Side-chain replacements in a minibinder for Serratia enterobactin synthase component D

A glycine marks this site on Serratia enterobactin synthase component D: it leaves an opening on a helix, near leucine, isoleucine and phenylalanine side chains, with charged residues around them. The binder is a helical minibinder of 63 residues. All structures and binding effects here are computed, and none is measured.

Target sequence: MRRGAGDPRRRRRLDVETQMPAQRAEQLWSGIVNPAEQAWLRQQPLPFSLALTLTFSAKESLFKALYPQVRRYFDFLDAHIVALDPQAQTFTLALLQDLTPQCPAGRRFNGRFTLDGDNVTTFIFF

Starting binder: MSAELRQDVKFLKRIAVPAHAAAGDRSRRARLRRILARLDSGELDESEIEELFEEIKRIRAEA

The two are predicted to dock like this:
């Protein structure tokens, strides 16, 4: 397998999103997180719209990182956020579905995020 | 295109593409194909985003 200049998987492990307005977050959250996640995110020491935007971006980073390996379509609700540390600026996602033998349900993925003005950037390491 | 529109398109594609791949009948596949084509047009507003989201959810529930 050949790699070109710059690793495409690094670009695919990263996502940048503008913080959703609160009204948009209330309209769309059920397509991004399940009800247990939604309740959990509202308890975090962040506004819900920011926490939801972060979770959306984190799941996009994961999907970008995994798509070449998985080659199967999966959606936001096939993973859930299981940890979020605003001070350390880290998060953890876990799969809710078996995607491949290497990516079974329960597999965890760690990432980091940054906040810059209204922008959220997430990054997955693995 | 605006950052919000790009974000909305990503959101809807993430849920529509898997639904299209999983659709077992021709009617649901055709409806989802039209939604995907609409998303590729890049001409969406906030009310259309919500309408398309609800339509995708209805199609999935009909399975």
């Amino acid at each position: 397998m050949r790699r070109g200049a710059g690793d495409p998987r690094r670009r695919r492990r990263l996502d940048v999103e503008t913080q959703m307005p609160a009204q948009r977050a209330e309209q769309l959250w059920s397509g991004i997180v399940n009800p247990a996640e939604q309740a959990w995110l509202r308890q975090q020491p962040l506004p819900f719209s920011l926490a939801l935007t972060l979770t959306f971006s984190a799941k996009e980073s994961l999907f970008k990182a995994l798509y070449p390996q998985v080659r199967r379509y999966f959606d936001f609700l096939d993973a859930h956020i299981v940890a979020l540390d605003p001070q350390a600026q880290t998060f953890t996602l876990a799969l809710l579905q078996d995607l491949t033998p290497q990516c079974p349900a329960g597999r965890r993925f760690n990432g980091r995020f940054t906040l810059d003005g209204d922008n959220v950037t997430t990054f997955i390491f693995f | 295109m605006s950052a919000e529109l790009r974000q909305d398109v990503k959101f809807l594609k993430r849920i529509a593409v898997p639904a299209h791949a999983a659709a077992g009948d021709r009617s649901r596949r055709a409806r989802l194909r039209r939604i995907l084509a609409r998303l590729d047009s890049g001409e969406l507003d906030e009310s259309e985003i919500e309408e398309l989201f609800e339509e995708i959810k209805r199609i999935r529930a009909e399975a």

That glycine is target G31. The binder's first helix lays F11 against it and against target L28, I32, F56 and F76, while the third helix contributes F53 and R60. Each candidate is built on the template, meaning the best design so far, and compared with it.

1. Given Q7I/F11W/P18W, predicted binding drops. In the template, binder Q7 hydrogen-bonds to target E17 and the T18 backbone, F11 fills the hydrophobic patch, and P18 rests against target Y73, F74 and D75. The candidate has no reliable placement. Lost hydrogen bonds or crowding by the tryptophans could be responsible, but the replacements cannot be separated.

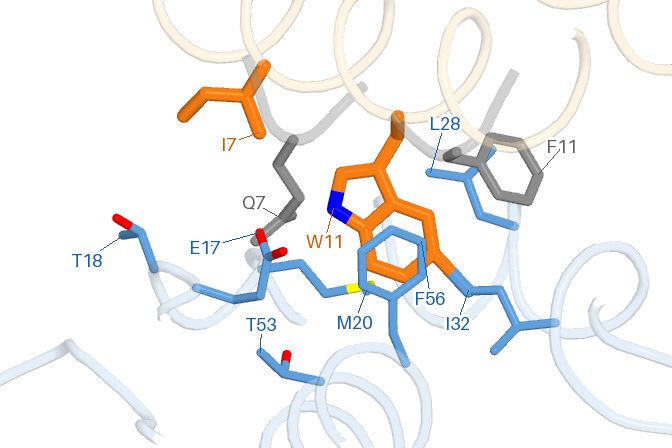
F11W and Q7I near target E17, T18, L28, I32 and F56, with old side chains gray, new ones orange and target residues blue. Here and below, any dashes link polar atoms that lie close in one sampled model; the text goes by what most predictions agree on, which may be fewer bonds.

2. The L44A variant is predicted to bind far worse than the template. Binder L44 lies in a loop and has no consistent contact with the target, yet the alanine version cannot be placed with confidence. Contacts do not explain this; the leucine may help hold the binder's helices together.

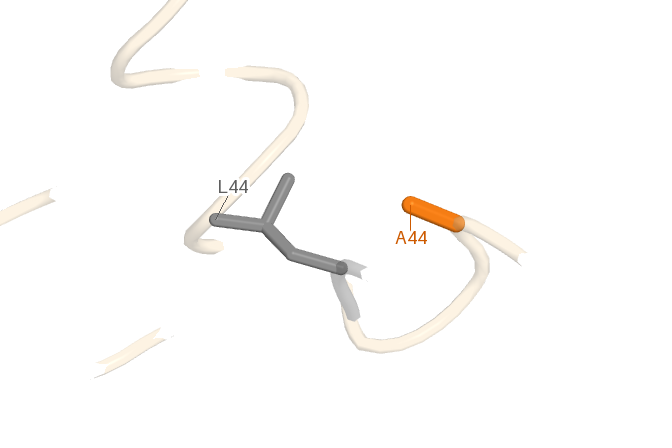
L44A, with no target residue close enough to be drawn.

3. Q7H is flagged for a possible large affinity loss. Binder Q7, in the first helix, lies against target F56 while bonding to E17 and the T18 backbone. With histidine, the docking becomes uncertain. The ring may be unable to reproduce the flexible amide's bonds in this template.

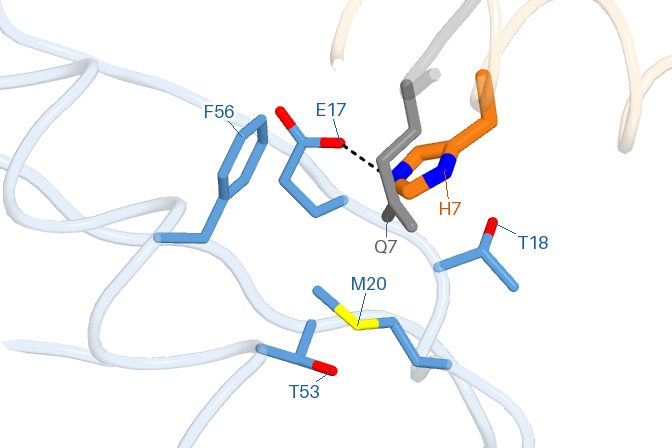
Q7H near target E17, T18, M20 and F56.

4. Taken on its own, F11L appears binding-neutral in the prediction. Leucine reaches the same target residues as phenylalanine: L28, G31, I32, F56 and F76. The patch seems not to require an aromatic ring here. The template keeps F11.

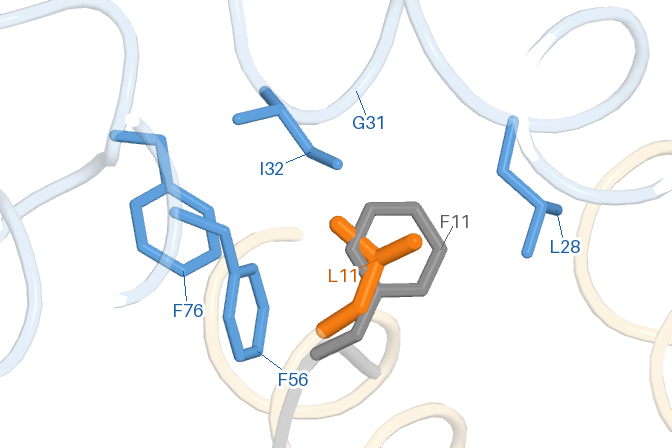
F11L among target L28, G31, I32, F56 and F76.

5. After D8T, the binder is expected to hold the target more tightly than the template does. Aspartate, in the first helix, forms a salt bridge with target R24. Threonine hydrogen-bonds to that arginine and nestles against it, while binder E4 gains a salt bridge to it. The likely benefit is added packing with the charge still paired. D8T enters the template.

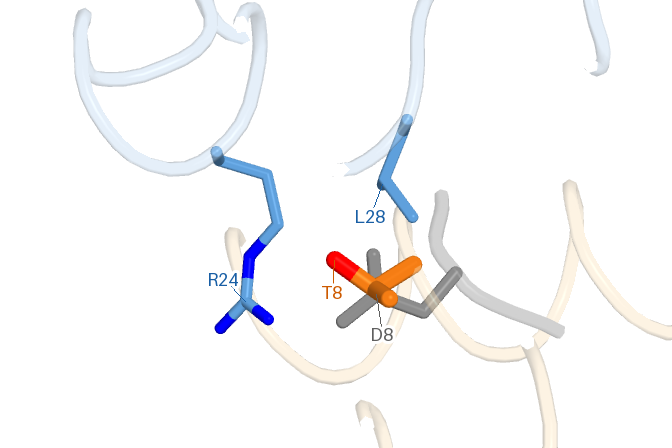
D8T beside target R24 and L28.

6. With A21N, computed binding rises. Binder A21, late in the first helix, makes no lasting target contact in the current template, and asparagine only grazes target Y73. So light a touch does not account well for the gain. A21N is carried forward.

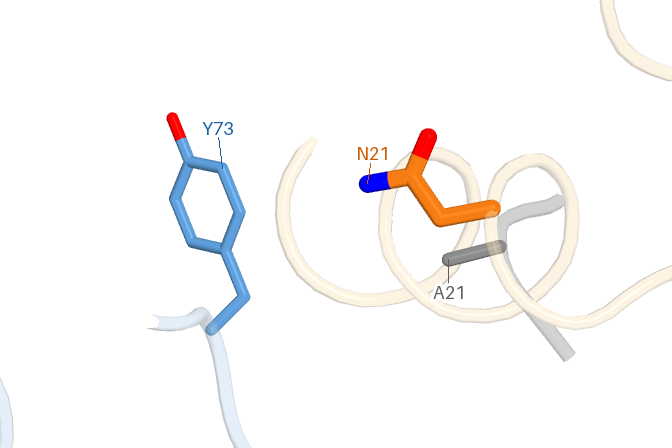
A21N near target Y73.

7. The Q7H/R14A/E46D variant is predicted to bind far worse. In the template, binder Q7 bonds to target E17 and T18, and binder E46 in the third helix pairs with target R24. Binder R14 pairs with target E60, bonds to the F74 backbone and leans on F63, Y73 and F76. The candidate yields no trustworthy pose. Q7H alone was similarly damaging in candidate 3, so this says little about the other replacements.

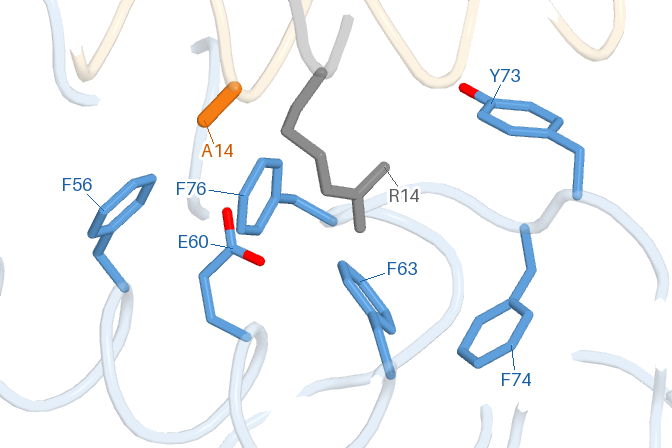
R14A near target F56, E60, F63, Y73, F74 and F76.

8. F11I is flagged for a possible affinity gain. Isoleucine keeps target L28, I32 and F56, gives up G31 and F76, and reaches M20. Binder I15 now meets target G31. Since leucine was neutral, shape probably matters more than size: branching near the backbone may let the helix seat better. F11I joins the template.

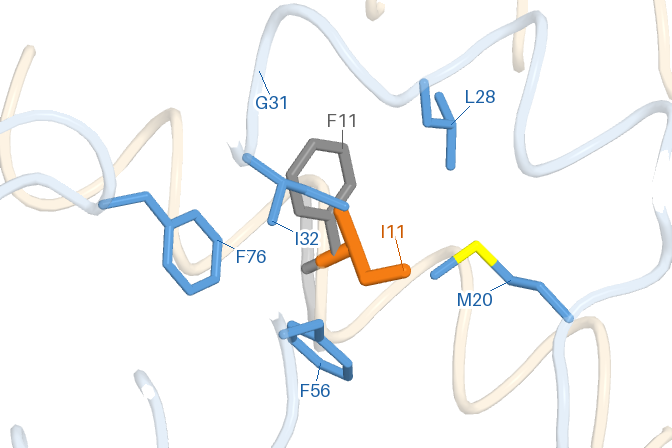
F11I among target M20, L28, G31, I32, F56 and F76.

9. By itself, Q7Y appears to disfavor predicted binding. Glutamine's hydrogen bonds to target E17 and the T18 backbone give way to tyrosine lying against M20, P21 and R24, and the binder shifts. Binder R14 gains salt bridges to target D15 and E17, but binder K10 loses D15 and T8 loses its packing against R24. The large ring seems to displace the helix.

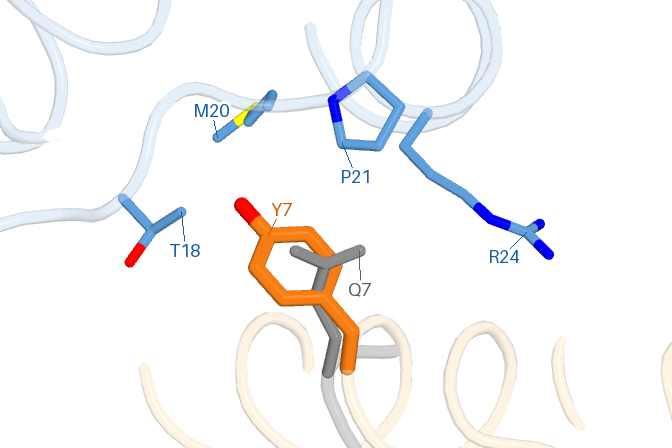
Q7Y near target T18, M20, P21 and R24, with the old binder laid onto the new pose.

10. After P18A, the modelled hold on the target is tighter than the template's. Proline touches target Y73, F74 and D75, whereas alanine sits against D75 and F76. Binder R14 reaches target F56 and binder A22 reaches F74, although Q7 loses its bond to target E17. Alanine restores a backbone hydrogen-bond donor, which plausibly regularizes the first helix. P18A is kept.

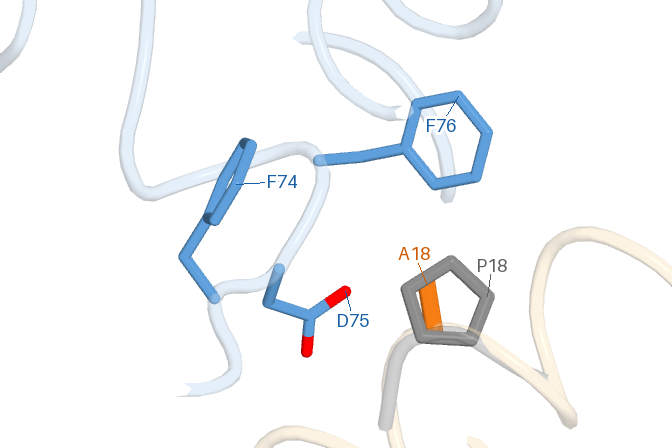
P18A near target F74, D75 and F76, with the old binder laid onto the new pose.

11. Given R60W, predicted binding falls. Binder R60, in the third helix, forms a salt bridge with target D75, bonds to the G31 backbone and lies along G31 and L77. Tryptophan retains only the packing against G31, and binder K57 loses its bond to target S30. This spot appears to need arginine's charge and hydrogen-bond donors more than bulk.

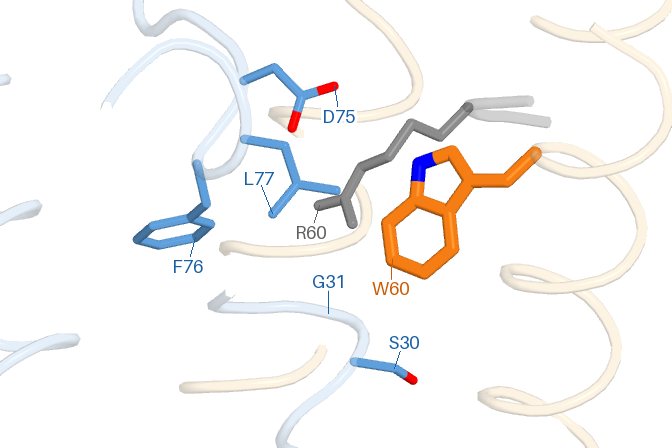
R60W near target S30, G31, D75 and L77.

12. The A22S variant is judged equivalent to the template in computed binding. Alanine, at the far end of the first helix's contact face, touches target F74 and D75. Serine keeps only F74, and its hydroxyl finds no target partner. A22 stays.

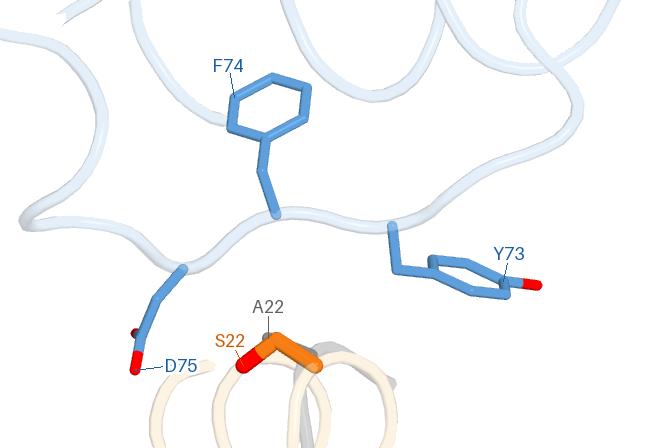
A22S near target Y73, F74 and D75.

13. Q7H, on the current template, is flagged as probably making no difference to predicted affinity. Histidine preserves glutamine's bond to the target T18 backbone and rests against T18 and M20, while binder L12 picks up target L28. This contrasts with candidate 3. Binder Q7 no longer bonds to target E17, so there may be less to lose, though the template has changed in several ways. Q7 remains.

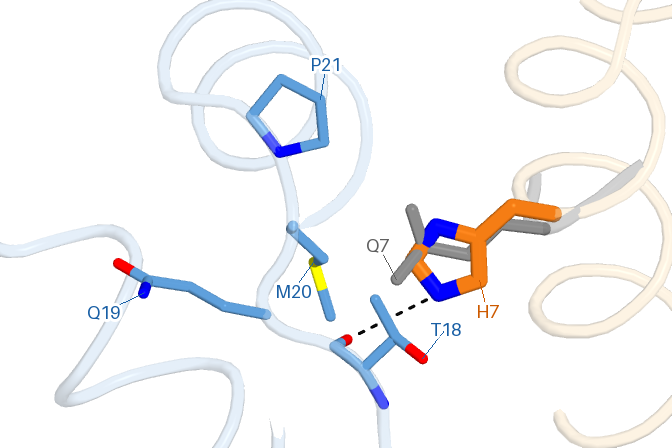
Q7H near target T18, Q19, M20 and P21.

14. Taken alone, F53Y appears to weaken modelled binding. Binder F53, in the third helix, covers target L28 and G31. Tyrosine contacts Q27 and L28 and hydrogen-bonds to S30 and the L28 and G31 backbone, but binder K57 loses S30, and binder E4 and A22 lose packing. The new bonds may not repay the cost of burying a hydroxyl and disturbing those contacts.

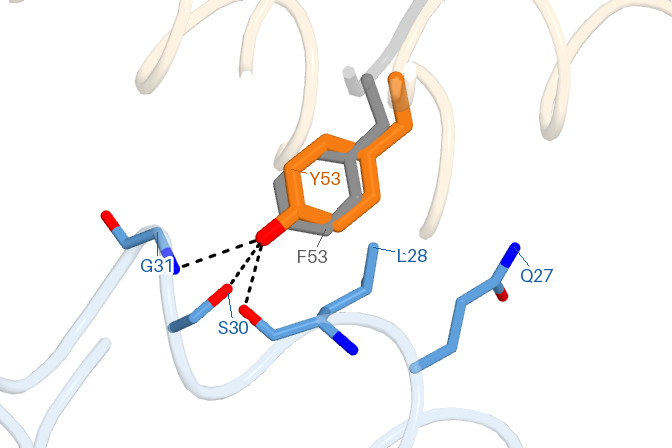
F53Y near target Q27, L28, S30 and G31.

15. After R14A/A19V/K57L, the binder is predicted to grip more tightly than the template does. Binder position 14 gives up its salt bridge to target E60, and the alanine sits against F56 and F76. Position 19 only brushes target D75 before and after. Leucine at 57 loses lysine's bond to target S30 and just skims S30 and G31, while binder R60 gains a bond to the S30 backbone. Closer hydrophobic seating is plausible, but no single replacement can be credited. All three are carried forward.

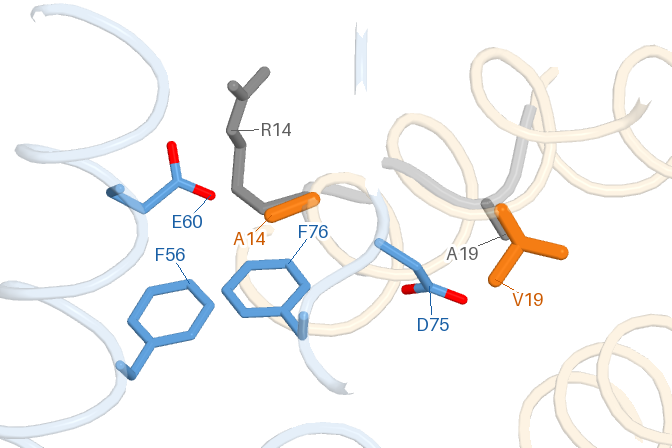
R14A and A19V near target F56, E60, D75 and F76.

16. With E50S, predicted binding stays level. Binder E50, in the third helix, makes only glancing contact with target Q27, while serine hydrogen-bonds to it. A bond at this edge may be worth little more than one to water. E50 stays.

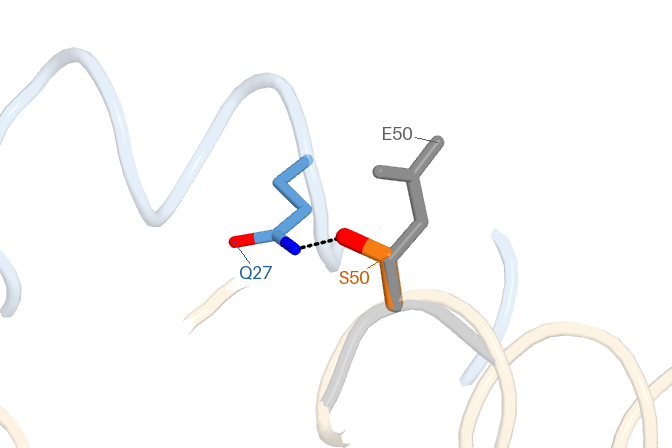
E50S beside target Q27.

The best design overall is candidate 15, carrying D8T/F11I/R14A/P18A/A19V/A21N/K57L. It is predicted to bind far better than the start, with a confidently modelled interface.

Final binder: MSAELRQTVKILKAIAVAVHNAAGDRSRRARLRRILARLDSGELDESEIEELFEEILRIRAEA

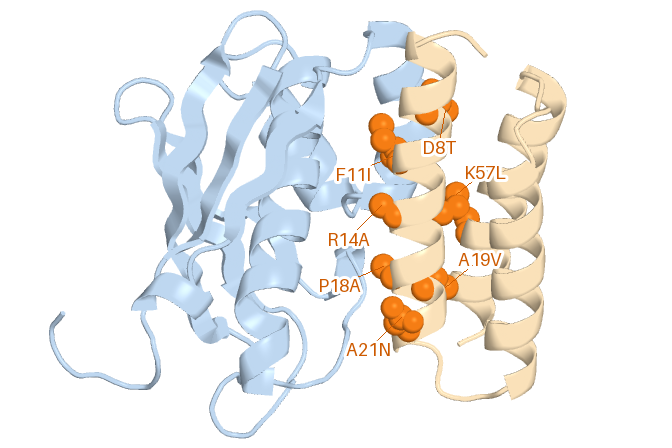
The whole final complex, with the target pale blue, the binder pale orange and side chains that differ from the start shown as orange spheres.

The predictions favor a compact hydrophobic face over target M20, L28, G31, F56 and F76. Binder I11 is central, with L12, I15 and F53 around it. Alanine at 18 is preferred to proline, and alanine at 14 is compatible with the best result, though never tested alone.

Around that core, they favor particular polar partners. Binder T8, E4 and E46 engage target R24, Q7 bonds to the T18 backbone, and K10 pairs with E17. Binder R60 links target D75 to the backbone of S30 and G31. Asparagine is preferred to alanine at binder position 21, for unclear reasons.

They disfavor tyrosine at binder positions 7 and 53, tryptophan at 60, and trimming L44 to alanine despite its lack of steady target contact. Histidine at 7 is tolerated only in a later template, so a replacement is best judged in the design that will carry it.